Engineer: Which surface does this 72-residue minibinder cover?

Analyst: A largely hydrophobic patch of strands and loops on a bacterial secretion system C-terminal sorting domain-containing protein. Nothing here is measured in a lab: the structures and every effect come from computational predictions.

Engineer: The target sequence is MIVNVAGDHELPAQFTLGQNYPNPFNPSTAIEYSVPQRTSVEIKVFDVLGREVATLLNEEKSAGVFTVRWDASGMASGVYFYQLQAGSFVDVKKLILLK

The starting binder, our first working design, is PSRYPNFRYFIRLIFENFDEFDEEELDLIYEQLYKGYKRRREQAEQYPPEEIRELKEFLEEFERRRLERRAA

A model of the two together, with the target as the first chain:
């Protein structure tokens, strides 16, 4: 893991999408992500059939490390995917909701 | 563009990463897919016929892959 701590590097060198925590979760989880330069960032959640069930973020972000939370109170237990899209960068990870 | 642009993408993603799911995660995925398949069969007029056929084929292949994994 490349550690980006205050005083060494204030800005990330690349986009990253972190694993959500807690995982499994009920009903809330947090997702850390990093942005290396000012970019429009979108984070969406999909079910296993590809249906979009939430948009967690859709806004311009400056460079930095950020956290977004998902409150899945209205969702059934299951595996879901979350996707970060920012310019040409795309990454997808799974999260597990256990009610 | 397709009415369901993400359907095949996430199904393919599951297959490409099949061995990265533990058995409990595979149980959850199967139940979610089967529920989706059952709904499509019950409301077939609301879905493209190829989507129903593809989901059936995917469920069959999913089970085949689980049996192979257990036998290995």
């Amino acid at each position: 893991m490349i550690v980006n701590v205050a005083g060494d590097h204030e800005l990330p060198a690349q986009f990253t999408l972190g694993q959500n925590y807690p995982n499994p979760f009920n009903p809330s989880t947090a997702i850390e992500y990093s942005v290396p330069q000012r970019t429009s960032v979108e984070i969406k959640v999909f079910d296993v059939l590809g249906r979009e069930v939430a948009t967690l973020l859709n806004e311009e972000k400056s460079a930095g490390v950020f956290t977004v939370r998902w409150d899945a109170s209205g969702m059934a237990s299951g595996v879901y995917f979350y996707q970060l899209q920012a310019g040409s960068f795309v990454d997808v990870k799974k999260l597990i909701l256990l009610k | 563009p397709s009415r369901y642009p993400n359907f095949r993408y996430f199904i393919r993603l599951i297959f490409e990463n099949f061995d990265e799911f533990d058995e409990e995660e595979l149980d959850l995925i199967y139940e979610q897919l089967y529920k989706g398949y059952k709904r499509r069969r019950e409301q077939a007029e609301q879905y493209p016929p190829e989507e129903i056929r593809e989901l059936k084929e995917f469920l069959e292949e999913f089970e085949r892959r689980r049996l192979e994994r257990r036998a290995a």

The first round makes Leu33Val+Tyr47Gln in the binder. Leu33, in helix 2, touches the target's Val48 and Leu49, while loop residue Tyr47 has no steady contact. Is binding more or less avid?

Analyst: About equally avid, by prediction, so neither mutation is kept. Val33 reaches only Leu49 and Gln47 stays off the interface. A shorter hydrophobic side chain seems tolerable at 33.

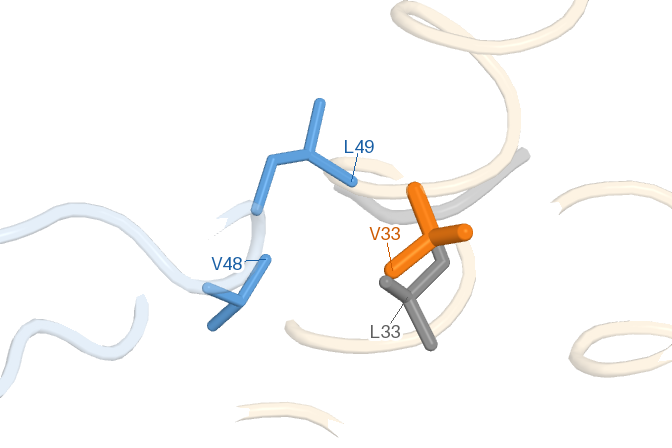
Leu33Val beside Val48 and Leu49, with the old side chain gray, the new one orange and target residues blue. The close-ups each come from a single predicted structure, whose polar contacts are dashed; the discussion ignores those that don't recur across predictions.

Engineer: Ile14, in helix 1, touches target Val48 and Phe81. Gln32, in helix 2, touches Val48, Gly78 and Val79 and hydrogen-bonds to Val79's backbone. Does Ile14Phe+Gln32Val leave binding unchanged?

Analyst: No, predicted binding drops sharply, with no reliable placement of the binder. Valine's side chain cannot hydrogen-bond, and phenylalanine may crowd position 14.

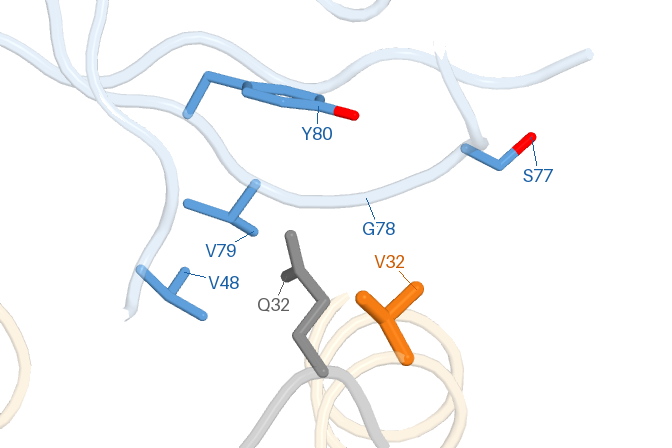
Gln32Val near target Val48, Gly78 and Val79.

Engineer: Tyr9, in helix 1, grazes target Gln83 and Val92. Leu67, in helix 3, has no steady contact. Is Tyr9Phe+Leu67Glu stronger or weaker?

Analyst: Neither, it is modelled about on par and is not kept. Phe9 rests against Val92 and Glu67 makes no contact, so the tyrosine hydroxyl looks dispensable.

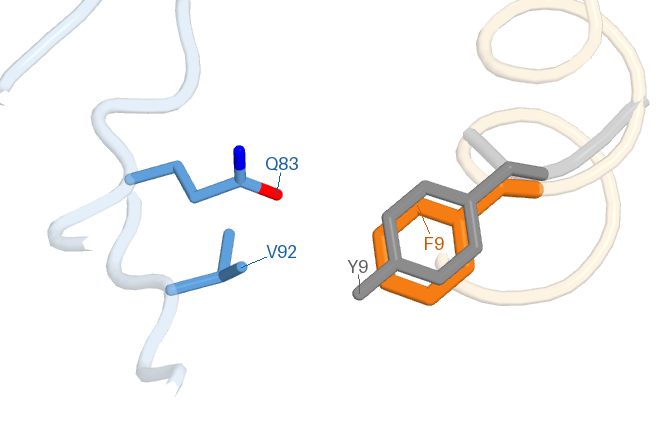
Tyr9Phe near target Gln83 and Val92.

Engineer: Leu28, in helix 2, lies against target Gly78, Val79 and Leu98. Does Leu28Phe+Leu33Gln, which also replaces the leucine beside target Val48 and Leu49, make a better or worse binder?

Analyst: A much worse one, computationally, and its position is uncertain. A ring may fit poorly at 28, or a polar amide may suit that greasy target loop badly.

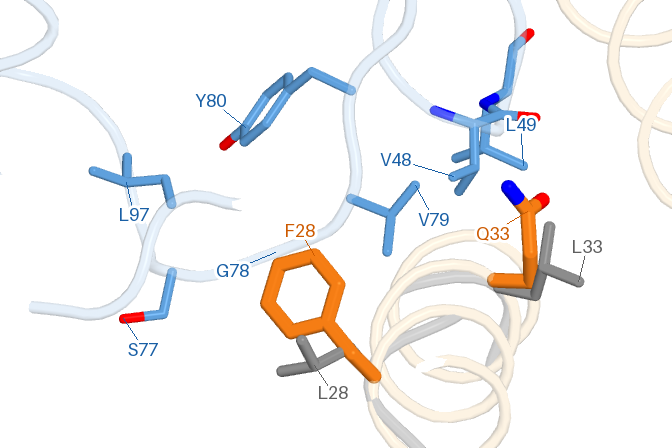
Leu28Phe+Leu33Gln laid onto the earlier pose, near target Val48, Leu49, Gly78 and Val79.

Engineer: Glu20, in helix 1, hydrogen-bonds through its backbone to target Lys94, and Gln32 bonds to target Val79. How well does Glu20Asp+Gln32Val bind?

Analyst: Less well, the prediction says. Asp20 keeps its bond, while Val32 touches target Val48 and Leu49 but loses Gly78 and Val79, the likelier cause. The milder drop hints that Ile14Phe added harm earlier.

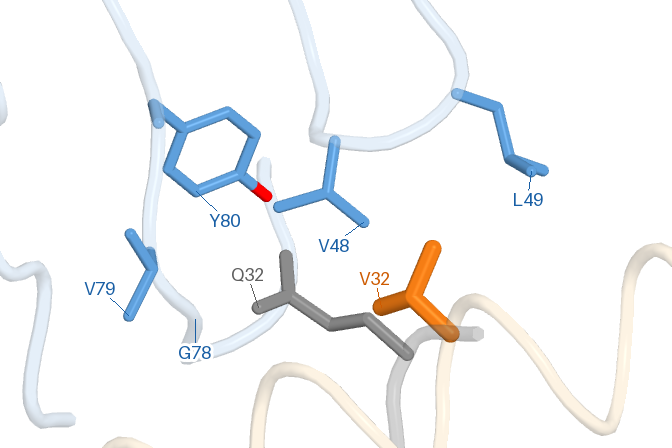
Gln32Val among target Val48, Leu49, Gly78 and Val79.

Engineer: Glu25, in helix 2, forms a salt bridge with target Lys94 and touches Ile96. Is Glu25Trp+Leu33Gln, again changing the contact with target Val48 and Leu49, more or less avid?

Analyst: Far less avid in the model, which finds no convincing arrangement. Tryptophan cannot form the salt bridge, but both variants containing Gln33 fall sharply, so the blame is unclear.

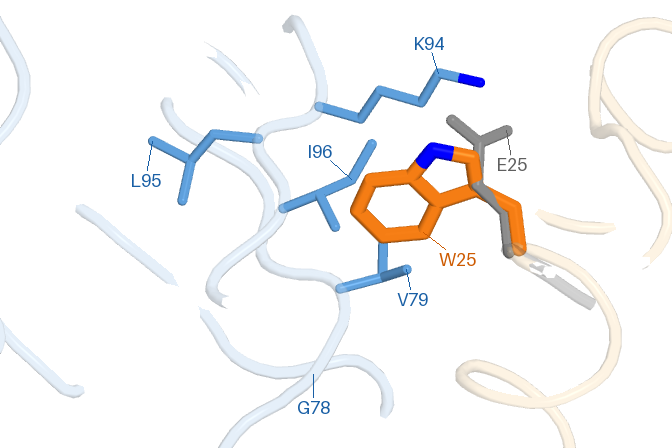
Glu25Trp laid onto the earlier pose, near target Lys94 and Ile96.

Engineer: Phe7 in helix 1 and Leu55 in helix 3 both touch target Leu49. Does Phe7Thr+Leu55Tyr leave binding unchanged?

Analyst: No, computed binding falls steeply. Both still touch Leu49, and Thr7 even hydrogen-bonds to its backbone. Perhaps that cannot replace a large hydrophobic ring, or tyrosine fits poorly at 55.

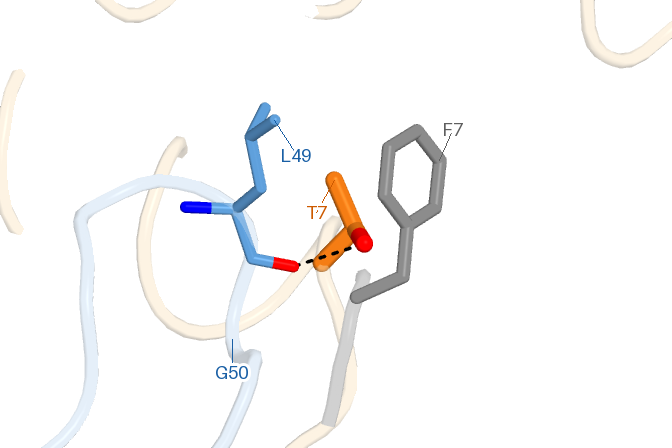
Phe7Thr near target Leu49 and Gly50.

Engineer: Leu28Met+Leu33Met replaces the leucines over target Gly78, Val79 and Leu98, and over Val48 and Leu49. Stronger or weaker?

Analyst: Predicted about on par, so the working design stays. Both methionines keep those contacts, and Met28 adds target Ile96. Flexible, hydrophobic methionine plausibly mimics leucine.

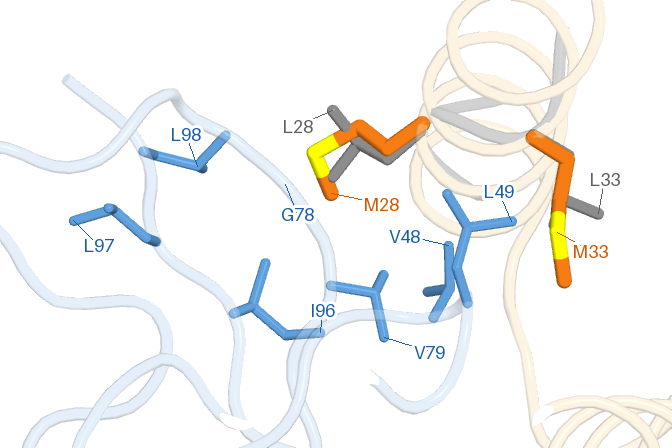
Leu28Met+Leu33Met near target Val48, Leu49, Val79, Ile96 and Leu98.

Engineer: Phe10, in helix 1, touches target Phe46, Gly50 and Phe81, and Leu28 covers target Gly78, Val79 and Leu98. Is Phe10Trp+Leu28Trp a better or worse binder?

Analyst: Much worse by prediction, with no dependable binding geometry. Either tryptophan may be too bulky for its site.

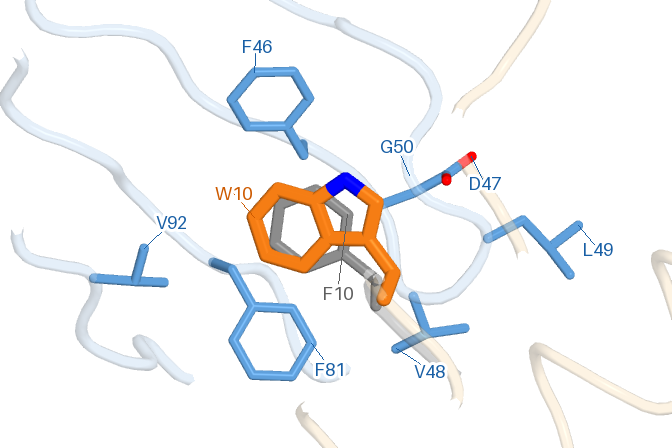
Phe10Trp near target Phe46, Gly50 and Phe81.

Engineer: In helix 1, Pro5 has no steady contact and Leu13 touches target Phe81 and Val92. How well does Pro5Ala+Leu13Phe bind?

Analyst: Probably better, the model says, and it becomes the working design. Phe13 keeps both partners and Tyr9 settles against target Val92, though Phe10 loses Gly50. A ring may pack more fully against Phe81, while Ala5, without contacts, may favor the helix. Their shares cannot be separated.

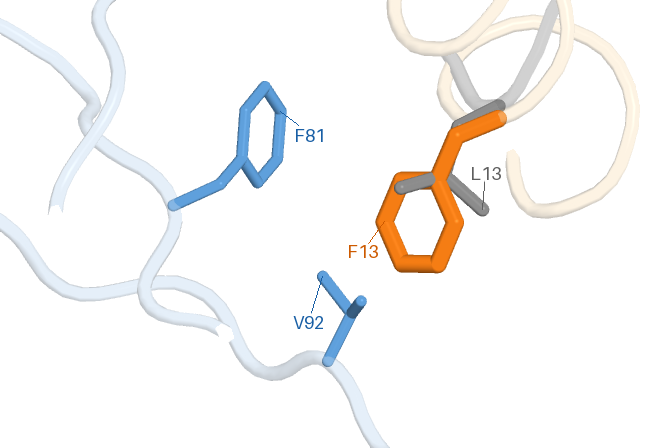
Leu13Phe beside target Phe81 and Val92.

Engineer: Tyr9 and Phe13 now share target Val92, and Phe13 also meets Phe81. Is Tyr9Gln+Phe13Val more or less avid?

Analyst: Far less avid, as modelled. Gln9 only brushes target Gln83 and Val92, and Val13 hardly reaches Phe81. Losing both rings probably uncovers this hydrophobic patch.

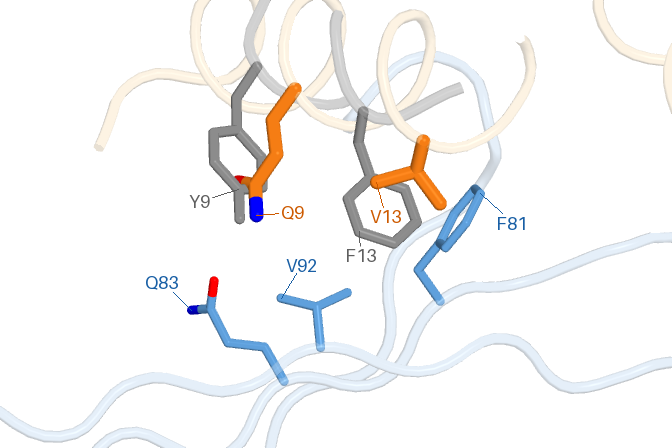
Tyr9Gln+Phe13Val near target Phe81, Gln83 and Val92.

Engineer: Asn6, in helix 1, touches target Phe46 and Gly50, and Glu20 has its backbone bond to target Lys94. Does Asn6Gly+Glu20Gln leave binding unchanged?

Analyst: No, expected binding goes far down. Gln20 keeps the bond, but Gly6 merely skims target Leu49 and Gly50. Glycine removes packing and may loosen the helix, though the lost charge at 20 could also matter.

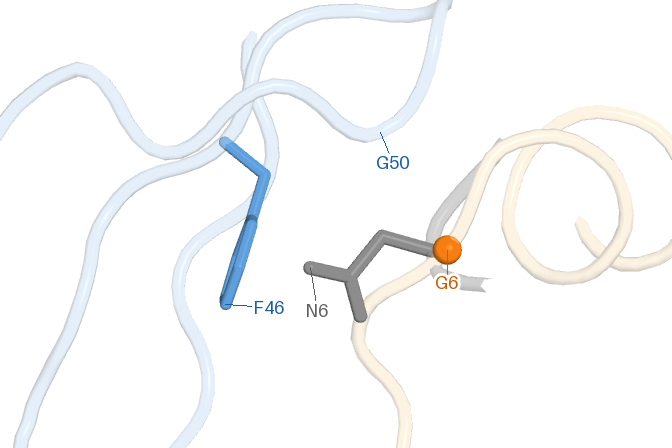
Asn6Gly near target Phe46 and Gly50.

Engineer: Leu28 and its helix 2 neighbor Ile29 both touch target Val79. Is Leu28Asn+Ile29Tyr stronger or weaker?

Analyst: Much weaker in the prediction, which cannot place it confidently. A polar amide and a large ring probably match this nonpolar strand surface poorly.

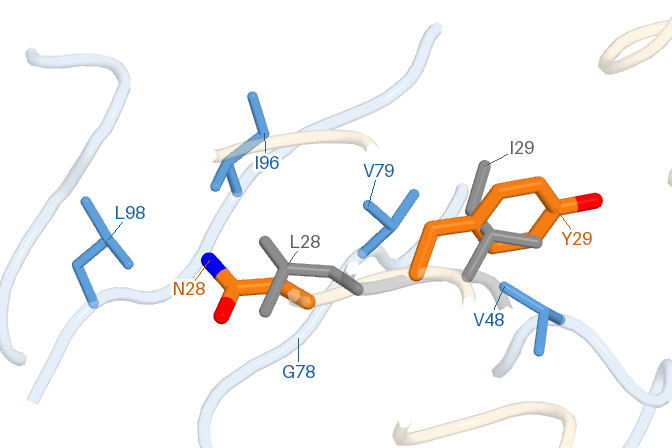
Leu28Asn+Ile29Tyr near target Gly78, Val79, Ile96 and Leu98.

Engineer: Arg3, in helix 1, grazes target Leu49 and Gly50, and Leu28 still covers target Gly78, Val79 and Leu98. Is Arg3Pro+Leu28Met better or worse?

Analyst: A worse binder, by computation. Met28 keeps those contacts, while Pro3 has no steady ones. Met28 appeared tolerable earlier, so suspicion leans toward proline, without proof.

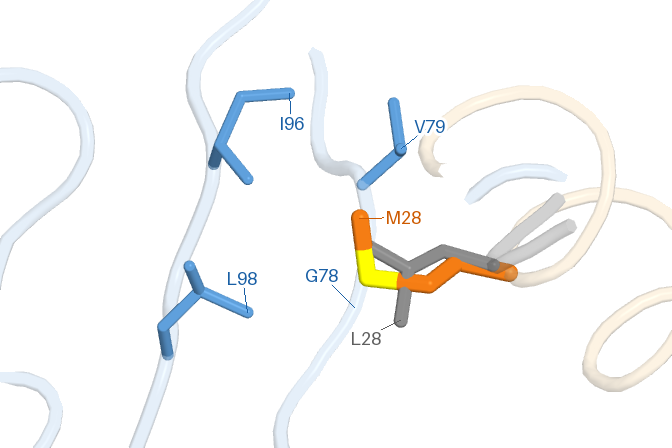
Leu28Met near target Gly78, Val79, Ile96 and Leu98.

Engineer: Asn6 lies against target Phe46 and Gly50, while Arg39, in helix 2, has no steady contact. How well does Asn6Asp+Arg39Met bind?

Analyst: Far less well, the model suggests. Neither new residue holds a contact. Aspartate's charge may be unwelcome beside Phe46, although Met39 could affect the binder's fold.

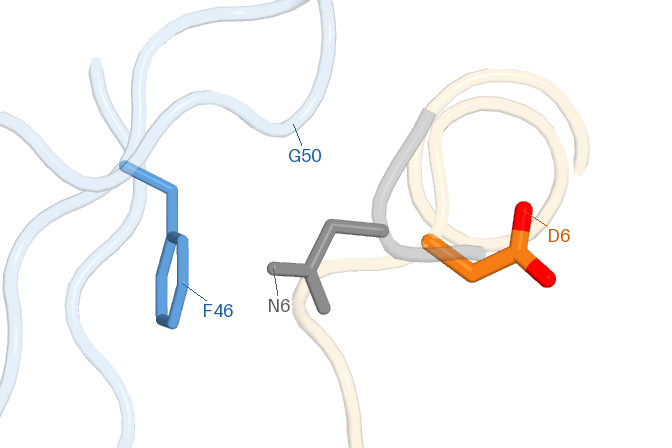
Asn6Asp near target Phe46 and Gly50.

Engineer: Phe10 now touches target Phe46 and Phe81, and Leu28 reaches target Gly78, Val79 and Leu98. Is Phe10Met+Leu28Val more or less avid?

Analyst: Predicted to be far less avid. Met10 keeps both partners and adds target Gly50, while Val28 loses Leu98. Ring packing at 10 or reach at 28 may be what is missing.

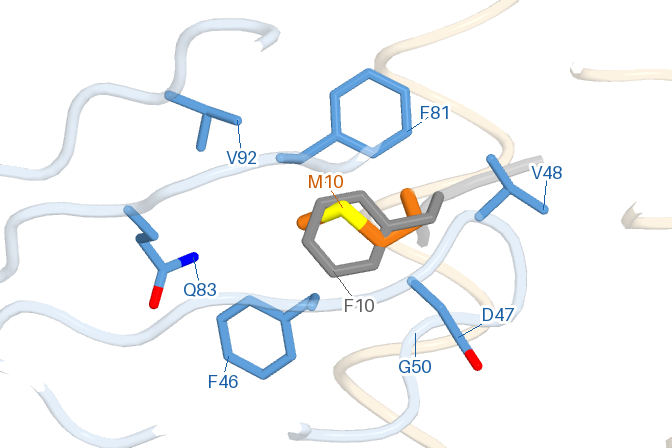
Phe10Met near target Phe46, Gly50 and Phe81.

Engineer: Arg3 brushes target Leu49 and Gly50, and Gln32 holds target Val79's backbone. Does Arg3Ala+Gln32Leu leave binding unchanged?

Analyst: No, modelled binding drops greatly. Ala3 touches target Arg51, and Leu32 shifts to target Asp47, Val48 and Leu49. As with valine, the Val79 hydrogen bond is gone, suggesting that hydrophobic packing cannot replace it.

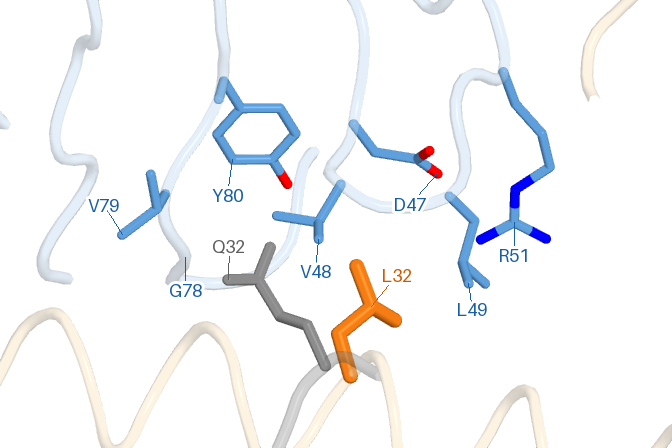
Gln32Leu near target Asp47, Val48, Leu49 and Val79.

Engineer: Leu33 touches target Val48 and Leu49, and Phe62, in helix 3, has no steady contact. Is Leu33Met+Phe62Leu stronger or weaker?

Analyst: Stronger by prediction, and it becomes the working design. Met33 keeps both partners and Leu62 stays off the interface. Arg3 now hydrogen-bonds to target Leu49's backbone and touches Gly50 and Arg51. A subtle repositioning may help, but neither mutation's own contacts explain the gain.

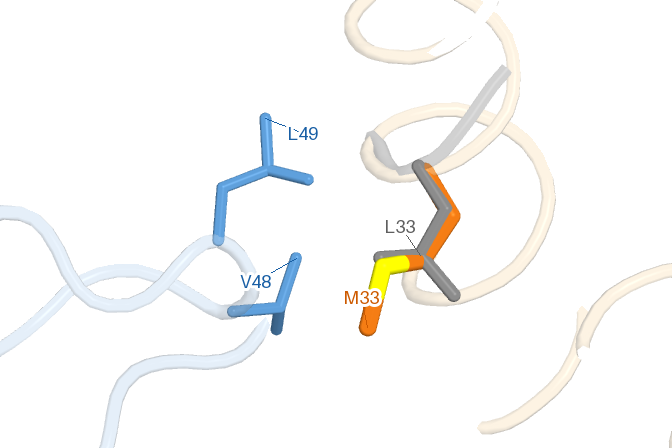
Leu33Met beside target Val48 and Leu49.

Engineer: Tyr9 touches target Val92, and Phe10 sits against target Phe46, Gly50 and Phe81. Is Tyr9Val+Phe10Trp better or worse?

Analyst: A far worse binder in the model. Val9 loses its contact, Trp10 trades Gly50 for Val92, and Arg3's new contacts vanish. The larger ring may displace helix 1.

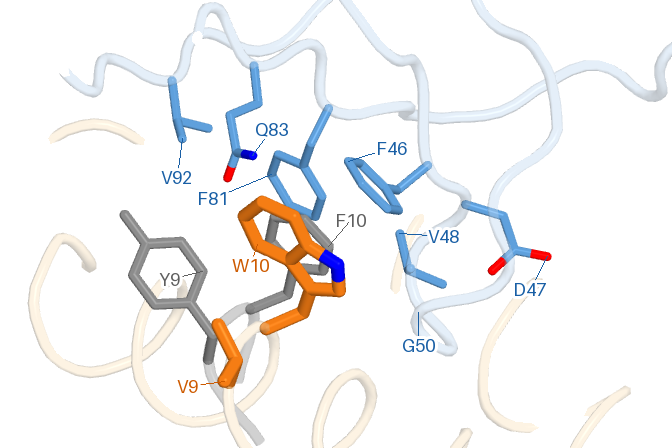
Tyr9Val+Phe10Trp near target Phe46, Gly50, Phe81 and Val92.

Engineer: Which design is best overall?

Analyst: The one carrying Pro5Ala+Leu13Phe+Leu33Met+Phe62Leu, predicted to bind far better than the start, with a confidently modelled interface.

Its sequence is PSRYANFRYFIRFIFENFDEFDEEELDLIYEQMYKGYKRRREQAEQYPPEEIRELKEFLEELERRRLERRAA

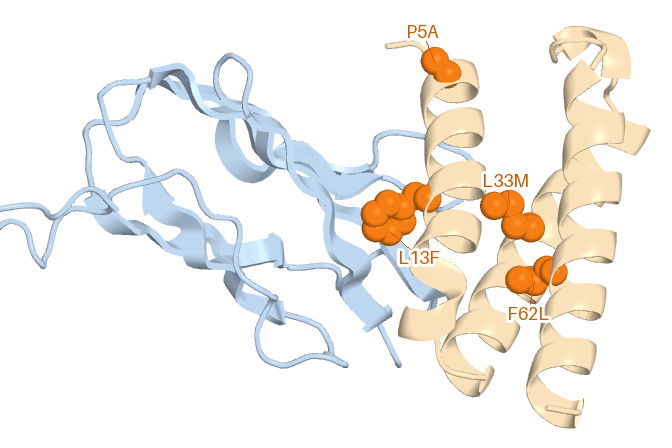
The final complex, with the target pale blue, the binder pale orange and side chains that differ from the start as orange spheres.

Engineer: What does this target want from a binder?

Analyst: With the caveat that every mutation comes paired, the predictions favor aromatic rings at binder positions 7, 9, 10 and 13, covering the target's Leu49, Phe46, Phe81 and Val92. They favor medium aliphatic side chains at 14, 28, 29, 33 and 55, around target Val48, Leu49, Val79 and Phe81. Polar residues complete the interface: binder Gln32 bonds to the target's Val79 backbone, Glu25 pairs with Lys94, and Arg3 and Asn6 bond to the backbone of Leu49 and Gly50.

The predictions argue against tryptophan at 10, rings at 28, polar side chains at 28 or 33, glycine or aspartate at 6, shrinking the aromatic positions, and trading Gln32's hydrogen bond for hydrophobic packing.